# Fitting a minibinder to a MafI family immunity protein

How does a small helical protein hold on to a surface where oily aromatic rings lie among charged groups? Covering the rings releases water, but covering a charge is costly unless it finds a partner. Here an 89-residue minibinder faces that problem on a MafI family immunity protein from Teredinibacter turnerae.

Target: MFNLAGEIRQILFSFENSVNGIPCAAKINGFHSGVKDFMLFTLRNAREYLEVGEFLLSFESLCDNLYEIDYPLTKHEIQSLFQIAEIMKLKKERYLFINELGSKISPEEKYSQKSYLS

Starting binder: MSEKEKRAIRIAMFFLNFLVDMLKEGKIDVEKAIKIAIEELKKLRDESPKARELAEEQIKALGEARGSSKEDLVRLLEEQVEALEEVER

In silico complex, binder last:
């Protein structure tokens, strides 16, 4: 049986691990702010919502910010996010955009590219 | 209001709150924070007919805030987040 809080906690832990590999110098395209700092803020915010039982806010803030910076997701991460959305019975239009983030490269590989470091 | 517009407003609010956090932690200076905030609000202006007028007012206020103290900019950004939250509702 799925546990909603547990599923959110698990995906946040996975993102924390992938964020640790991102170079501190990497910038978000079109911004002067760092990808790593933005993601750490995103994960902290989602965790704070989770800890007070605001599961929808946790999920939505996470997904919105992943999409904003075009953060690369594995197939398993996308499936996990969809599972969370389905447990909450969200309309598909609220989360289908997450499919656009699928990538074969890790965040570390993406944000080590020269275009993100200058 | 459509889900796309609601998401655009939420993204703008999150970026403004992110800038507040970075200002308080000393990771960004006032001038850079103003520049980024204006860029995000221009995206919102272009994406949301309902938020367009507010976003234009907020961009103008940020341009007038150049030279402000860190504390004054934080206060302005927090007020701007509150105003965006009302439009979202």
């Amino acid at each position: 049986m799925f546990n909603l809080a547990g599923e959110i906690r698990q995906i946040l832990f996975s993102f924390e691990n992938s964020v640790n590999g991102i170079p501190c110098a990497a910038k978000i395209n079109g911004f002067h702010s760092g990808v790593k700092d933005f993601m750490l803020f995103t994960l902290r915010n989602a965790r704070e919502y989770l800890e007070v039982g605001e599961f929808l806010l946790s999920f939505e803030s996470l997904c919105d910010n992943l999409y904003e910076i075009d953060y690369p997701l594995t197939k398993h991460e996308i499936q996990s996010l969809f599972q969370i959305a389905e447990i909450m019975k969200l309309k598909k239009e609220r989360y289908l955009f997450i499919n656009e983030l699928g990538s074969k490269i890790s965040p570390e590989e993406k944000y080590s590219q020269k275009s993100y470091l200058s | 209001m459509s889900e796309k517009e609601k998401r655009a407003i939420r993204i703008a609010m999150f970026f403004l709150n992110f800038l507040v956090d970075m200002l308080k932690e000393g990771k960004i200076d006032v001038e850079k924070a103003i520049k980024i905030a204006i860029e995000e609000l221009k995206k919102l202006r272009d994406e949301s007919p309902k938020a367009r007028e507010l976003a234009e007012e907020q961009i103008k206020a940020l341009g007038e805030a150049r030279g402000s103290s860190k504390e004054d900019l934080v206060r302005l950004l927090e007020e701007q987040v509150e105003a965006l939250e009302e439009v979202e509702r």

All structures and outcomes are computed predictions, so real binding may differ. Each trial edits the binder and compares the result with the best design so far, initially the starting sequence.

## Along helix 1 and across to helix 2

Q: Trial 1 is I11L + K43P. The binder's Ile11 packs on target Glu68, and its Lys43 forms a salt bridge with the same residue. Are these edits expected to increase affinity?

A: No, a decrease is expected, and no reliable bound arrangement emerges. Proline removes the charge and tends to break helices, a plausible cause, although the leucine may contribute.

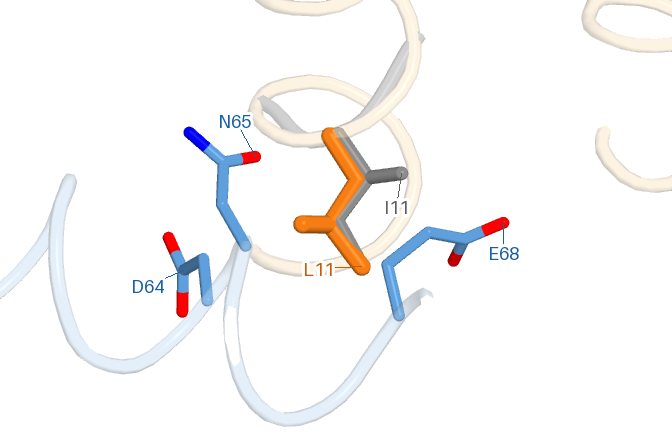
I11L overlaid on the earlier pose near target Asp64, Asn65 and Glu68, with the old side chain gray, the new one orange and target residues blue. In every panel, a dashed line is a polar contact in that particular model; the text follows the consensus of the predictions, so the two can differ.

Q: The binder's Phe18 lies against target Ser33, Asp37, Phe38 and Phe41, while its Met22 grazes Asp37. Is trial 2, F18M + M22A, predicted to be a better binder?

A: No, it is predicted to be poorer, and its placement is uncertain. Losing a flat ring and shortening its neighbor probably leaves the target's phenylalanines less well covered.

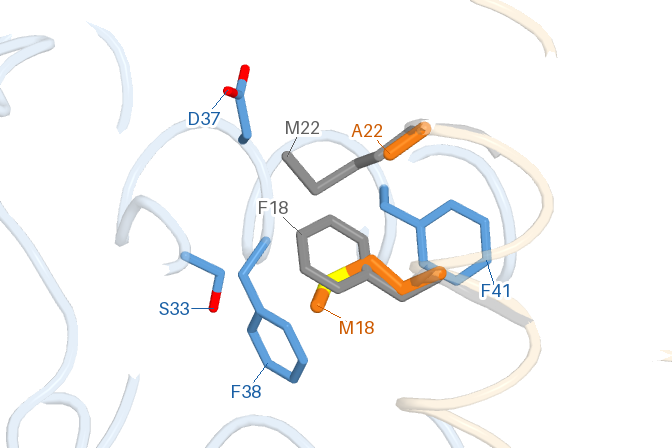
F18M + M22A overlaid on the earlier pose near target Asp37, Phe38 and Phe41.

Q: The binder's Glu3 rests against the like-charged target Glu93, and its Glu25 pairs with target Arg44. What does trial 3, E3I + E25W, do to binding?

A: Predicted binding holds about steady, though the variant cannot be placed with confidence. Removing a repulsion might offset losing a salt bridge, but that is conjecture. The edits are not kept.

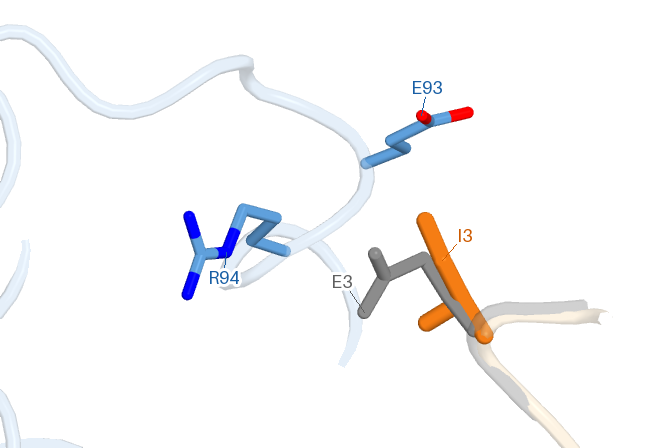
E3I beside target Glu93 and Arg94.

Q: The binder's Arg10 forms a salt bridge with target Asp64, next to Ile11 on target Glu68. Is binding lost in trial 4, R10V + I11Y?

A: Yes, predicted binding declines, with no dependable pose. Valine cannot pair with an acid and tyrosine may crowd the site; either could be responsible.

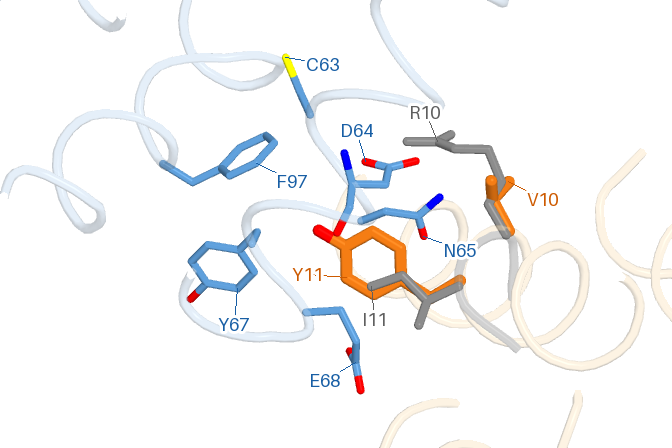
R10V + I11Y overlaid on the earlier pose near target Asp64, Tyr67 and Glu68.

## Helix 2, the aromatic patch and the edges

Q: In helix 2, the binder's Lys35 brushes target His32, and its Glu40 packs on target Phe31 near the like-charged Glu68. Is trial 5, K35Y + E40H, expected to increase affinity?

A: No, little change is expected. The binder's His40 hydrogen-bonds to target Glu68, while its Tyr35 finds no lasting contact. Trading a repulsion for a hydrogen bond looks attractive, but this pair brings no net gain.

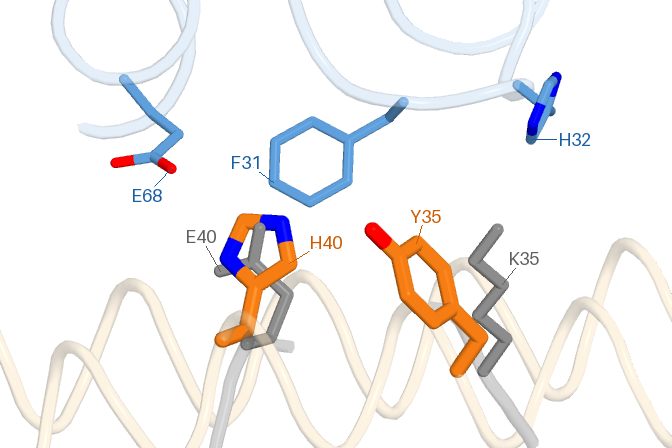
K35Y + E40H near target Phe31, His32 and Glu68.

Q: Trial 6, I36V + E40Q, changes the binder's Glu40 again, along with its Ile36, which packs on target His32. Is this version predicted to bind better?

A: No, the two are on par in the prediction. Valine still touches target His32, and glutamine hydrogen-bonds to Glu68. The binder's Arg10 and Ile11 gain contacts with target acids while its Phe15 and Phe18 lose some packing, so the shifts may cancel.

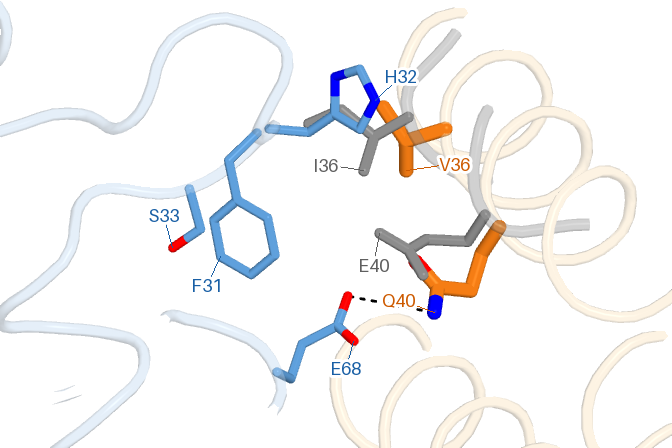
I36V + E40Q near target Phe31, His32 and Glu68.

Q: The binder's Phe18 covers target Phe38 and Phe41, and its Glu25 reaches target Arg44. What does trial 7, F18A + E25D, do to binding?

A: It weakens predicted binding and leaves the pose in doubt. Alanine would leave a gap over the rings, and the shorter aspartate may fall short of the arginine.

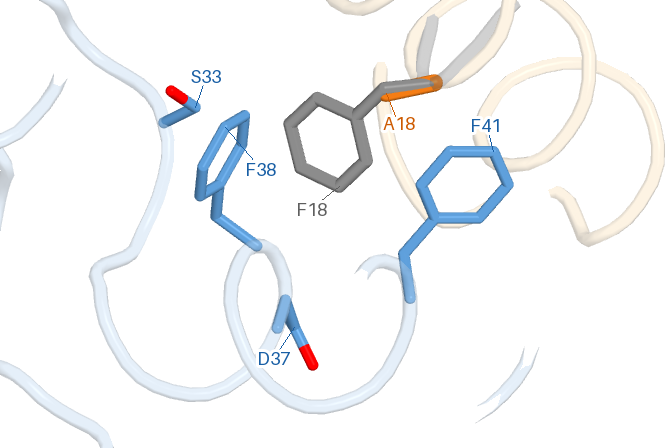
F18A overlaid on the earlier pose near target Asp37, Phe38 and Phe41.

Q: The binder's Phe18 also touches an acid, target Asp37. Is binding lost in trial 8, F18R alone?

A: Yes, modelled binding declines, and no convincing complex forms. This single edit shows that the position matters. Even with an acid nearby, a flexible, charged chain seems a poor substitute for a ring among target phenylalanines.

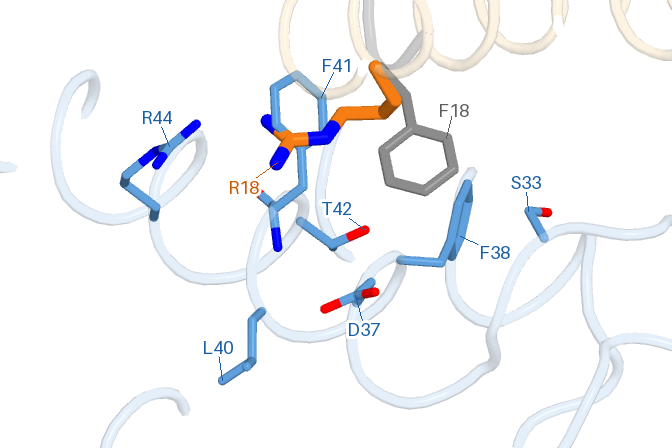
F18R overlaid on the earlier pose near target Asp37, Phe38, Phe41 and Arg44.

Q: The binder's Glu3 sits by target Glu93, and its loop residue Lys27 pairs with target Asp37. Is trial 9, E3V + K27R, expected to increase affinity?

A: No, a decrease is expected, without a trustworthy pose. Arginine keeps the charge but changes its shape, and valine is a poor helix former. Their effects cannot be separated.

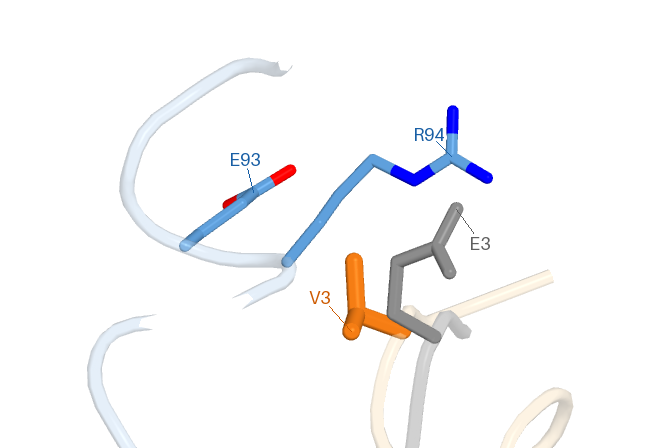
E3V beside target Glu93 and Arg94.

Q: The binder's Glu39, in helix 2, makes no persistent contact with the target. Is trial 10, E39H, predicted to be a better binder?

A: No, it is predicted to be poorer, and its position on the target is unclear. The contacts do not explain this; the glutamate may support the binder's own helix.

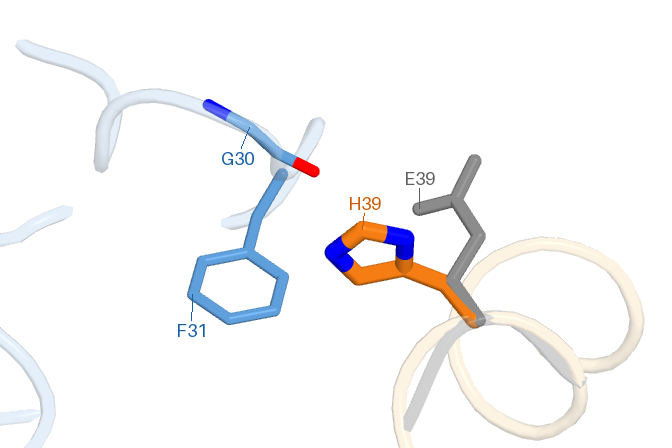
E39H overlaid on the earlier pose near target Gly30 and Phe31.

Q: The binder's Glu40 still lies on target Phe31, close to Glu68. What does trial 11, E40Y, do to binding?

A: Nothing notable in the prediction. Tyrosine both packs on target Glu68 and hydrogen-bonds to it. As with histidine and glutamine, that bond brings no evident advantage, and the starting design remains the best so far.

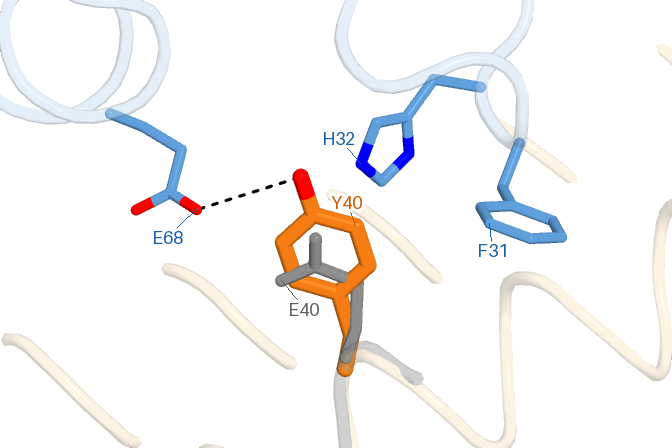
E40Y near target Phe31, His32 and Glu68.

## The middle of helix 1

Q: The binder's Phe14 packs on two polar target residues, Ser61 and Asn65. Is binding lost in trial 12, F14Y?

A: No, a large gain is predicted, and F14Y is carried forward. Tyrosine keeps both contacts and adds target Asp64. The binder's Arg10 gains a salt bridge with target Glu60 and its Ile11 reaches Asp64, although its Glu25 loses Arg44. A hydroxyl-tipped ring probably suits this polar patch better than a bare one.

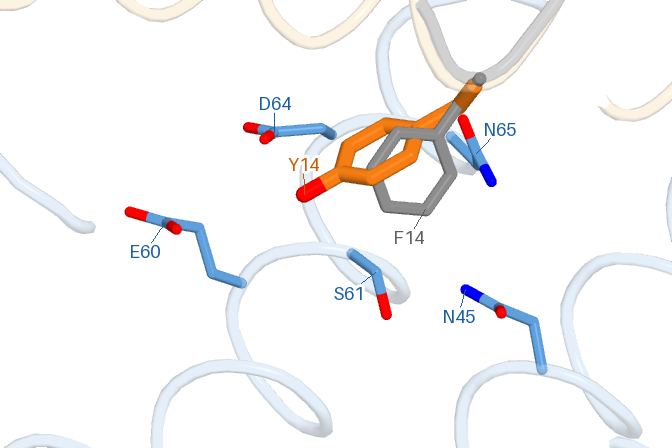
F14Y among target Glu60, Ser61, Asp64 and Asn65.

Q: The binder's Arg10 now bridges target Glu60 and Asp64, and its Phe18 still covers target Phe38 and Phe41. Is trial 13, R10H + F18N, expected to increase affinity?

A: No, a large decrease is expected, with no credible pose. Histidine is shorter and mostly neutral, and asparagine is small and polar, so both the charge pairing and the aromatic packing probably suffer.

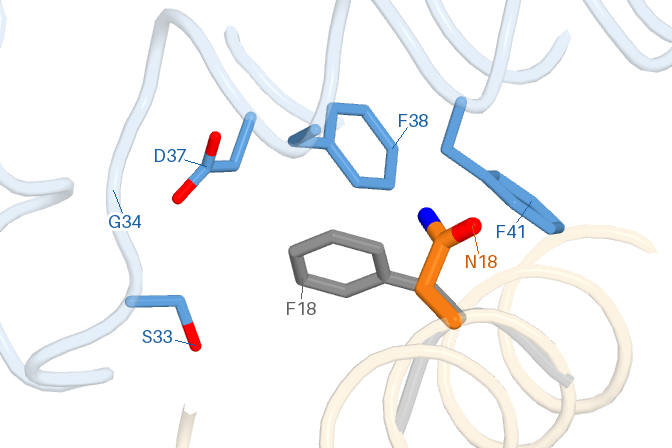
F18N overlaid on the earlier pose near target Asp37, Phe38 and Phe41.

## Around the target's loop

Q: The binder's Lys32 packs on target His32, while its Glu88, in helix 4, has no stable target contact. Is trial 14, K32Q + E88Y, predicted to bind better than the best design so far?

A: Yes, it is predicted to be far better, and both edits are kept. The binder's Gln32 packs on target Asn29 and hydrogen-bonds to the backbone of Gly30; its Tyr88 stays off the interface. Elsewhere, the binder's Tyr14 gains a hydrogen bond and its Arg7 a salt bridge, both to target Asp64, and its Met22 meets target Ile28. An amide suits exposed loop backbone, making glutamine the more obvious explanation, but neither edit is tested alone.

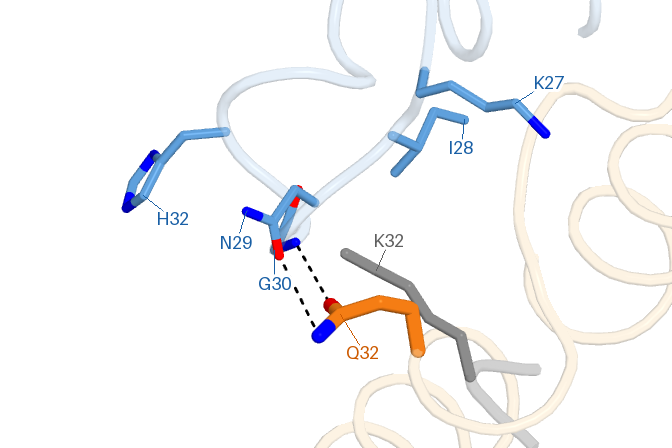
K32Q beside target Asn29, Gly30 and His32.

Q: The binder's own Ile28, in its loop, packs against the target's Ile28. What does trial 15, I28T, do to binding?

A: It greatly weakens predicted binding. Threonine makes no lasting contact, the binder's Met22 leaves target Ile28, and the backbone hydrogen bonds from binder Gly26 and Lys27 to the target's loop vanish. The hydrophobic contact probably holds the two loops in register.

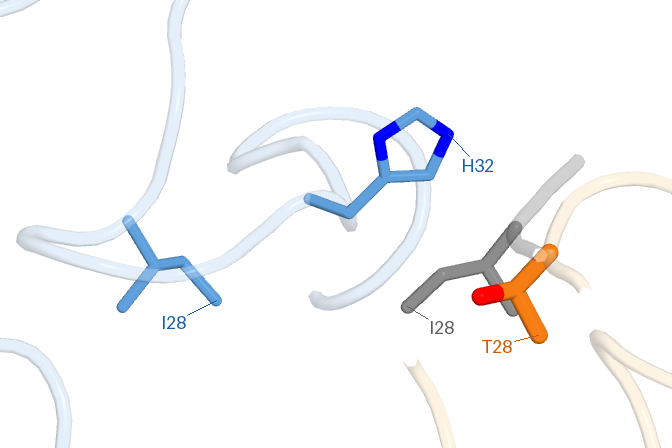
I28T near target Ile28 and His32.

Q: The binder's Gln32 holds target Asn29 and Gly30, and its Glu40 remains near target Glu68. Is binding lost in trial 16, Q32T + E40S?

A: Yes, predicted binding falls sharply. Threonine packs on target His32 instead, and serine makes no steady contact. The binder's Arg7 and Tyr14 lose their bonds to target Asp64, and its Met22 loses target Ile28. Both replacements may be too short, but the blame cannot be divided.

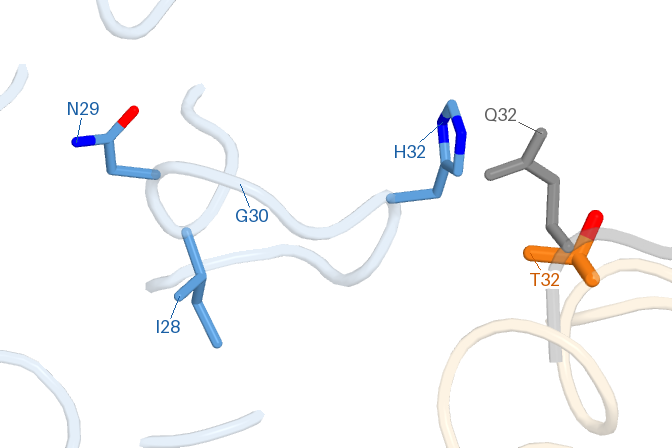
Q32T near target Asn29, Gly30 and His32.

## The acidic flank

Q: The binder's Glu3 now forms a salt bridge with target Arg94 beside Glu93, and its Ile11 packs on target Asp64 and Glu68. Is trial 17, E3Y + I11M, expected to increase affinity?

A: No, a large decrease is expected, and the pose becomes unreliable. Tyrosine gives up the charge pairing, and flexible methionine may fit less snugly than isoleucine. Either could matter.

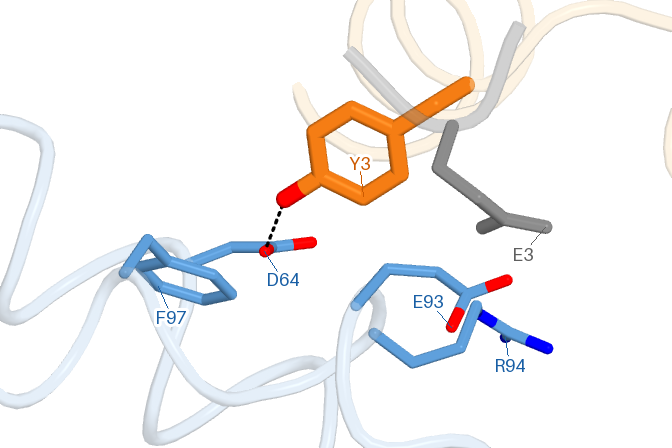
E3Y near target Glu93, Arg94 and Phe97.

Q: The binder's Arg7 lies along target Phe97 and forms a salt bridge with Asp64. Is trial 18, R7N, predicted to be a better binder?

A: No, it is predicted to be far poorer, with no well-defined placement. Asparagine probably lacks both the length to cover the ring and the charge to hold the acid.

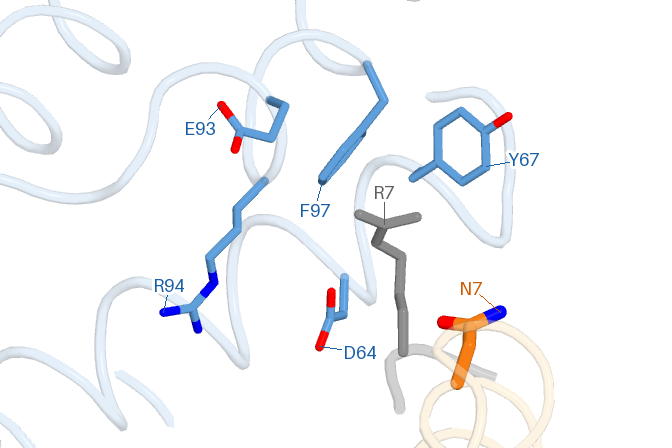
R7N near target Asp64, Tyr67 and Phe97.

Q: The binder's Glu40 still faces the like charge of target Glu68. What does trial 19, E40A, do to binding?

A: It greatly weakens predicted binding. Alanine has no steady target contact, and binder Tyr14, Met22 and Gly26 lose interactions with the target, although Ile36 gains target His32. Local contacts do not explain the loss. Since histidine, glutamine and tyrosine are tolerated in the starting design, a larger polar side chain may help position helix 2.

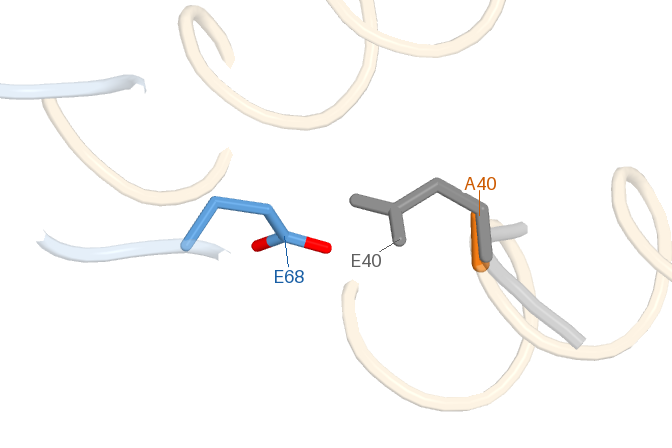
E40A beside target Glu68.

## The interface as a whole

The best design overall comes from trial 14 and carries F14Y + K32Q + E88Y. It is predicted to bind far better than the start, with a confidently modelled interface.

Final binder: MSEKEKRAIRIAMYFLNFLVDMLKEGKIDVEQAIKIAIEELKKLRDESPKARELAEEQIKALGEARGSSKEDLVRLLEEQVEALEEVYR

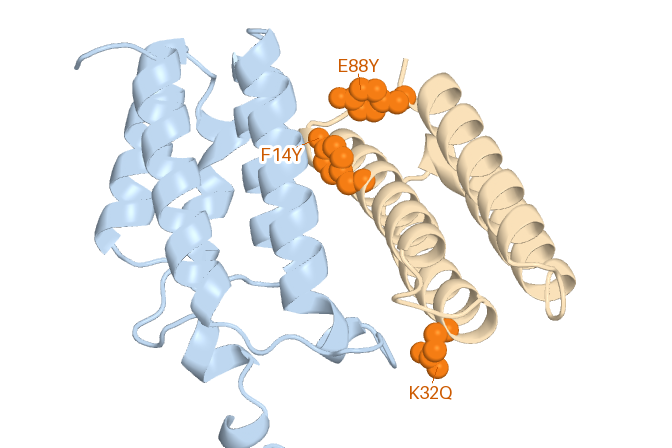
The final complex, with the target pale blue, the binder pale orange and side chains that differ from the start as orange spheres.

The predictions favor a hydrophobic center, with binder Phe15 and Phe18 over the target's phenylalanines. Beside it, the target's acids suit long, positive side chains at binder positions 7 and 10, isoleucine at 11, and tyrosine at 14, whose hydroxyl can reach Asp64. At the target's loop, the favored arrangement has binder Ile28 and Met22 against target Ile28, with binder Gln32 bonding to the backbone. Salt bridges from binder Glu3, Asp21, Lys27 and Lys43 line the rim, though none is tested alone.

The predictions argue against replacing the ring at binder position 18, shortening Arg7, putting a small polar residue at 28, or trimming position 40 to alanine merely to remove an apparent repulsion.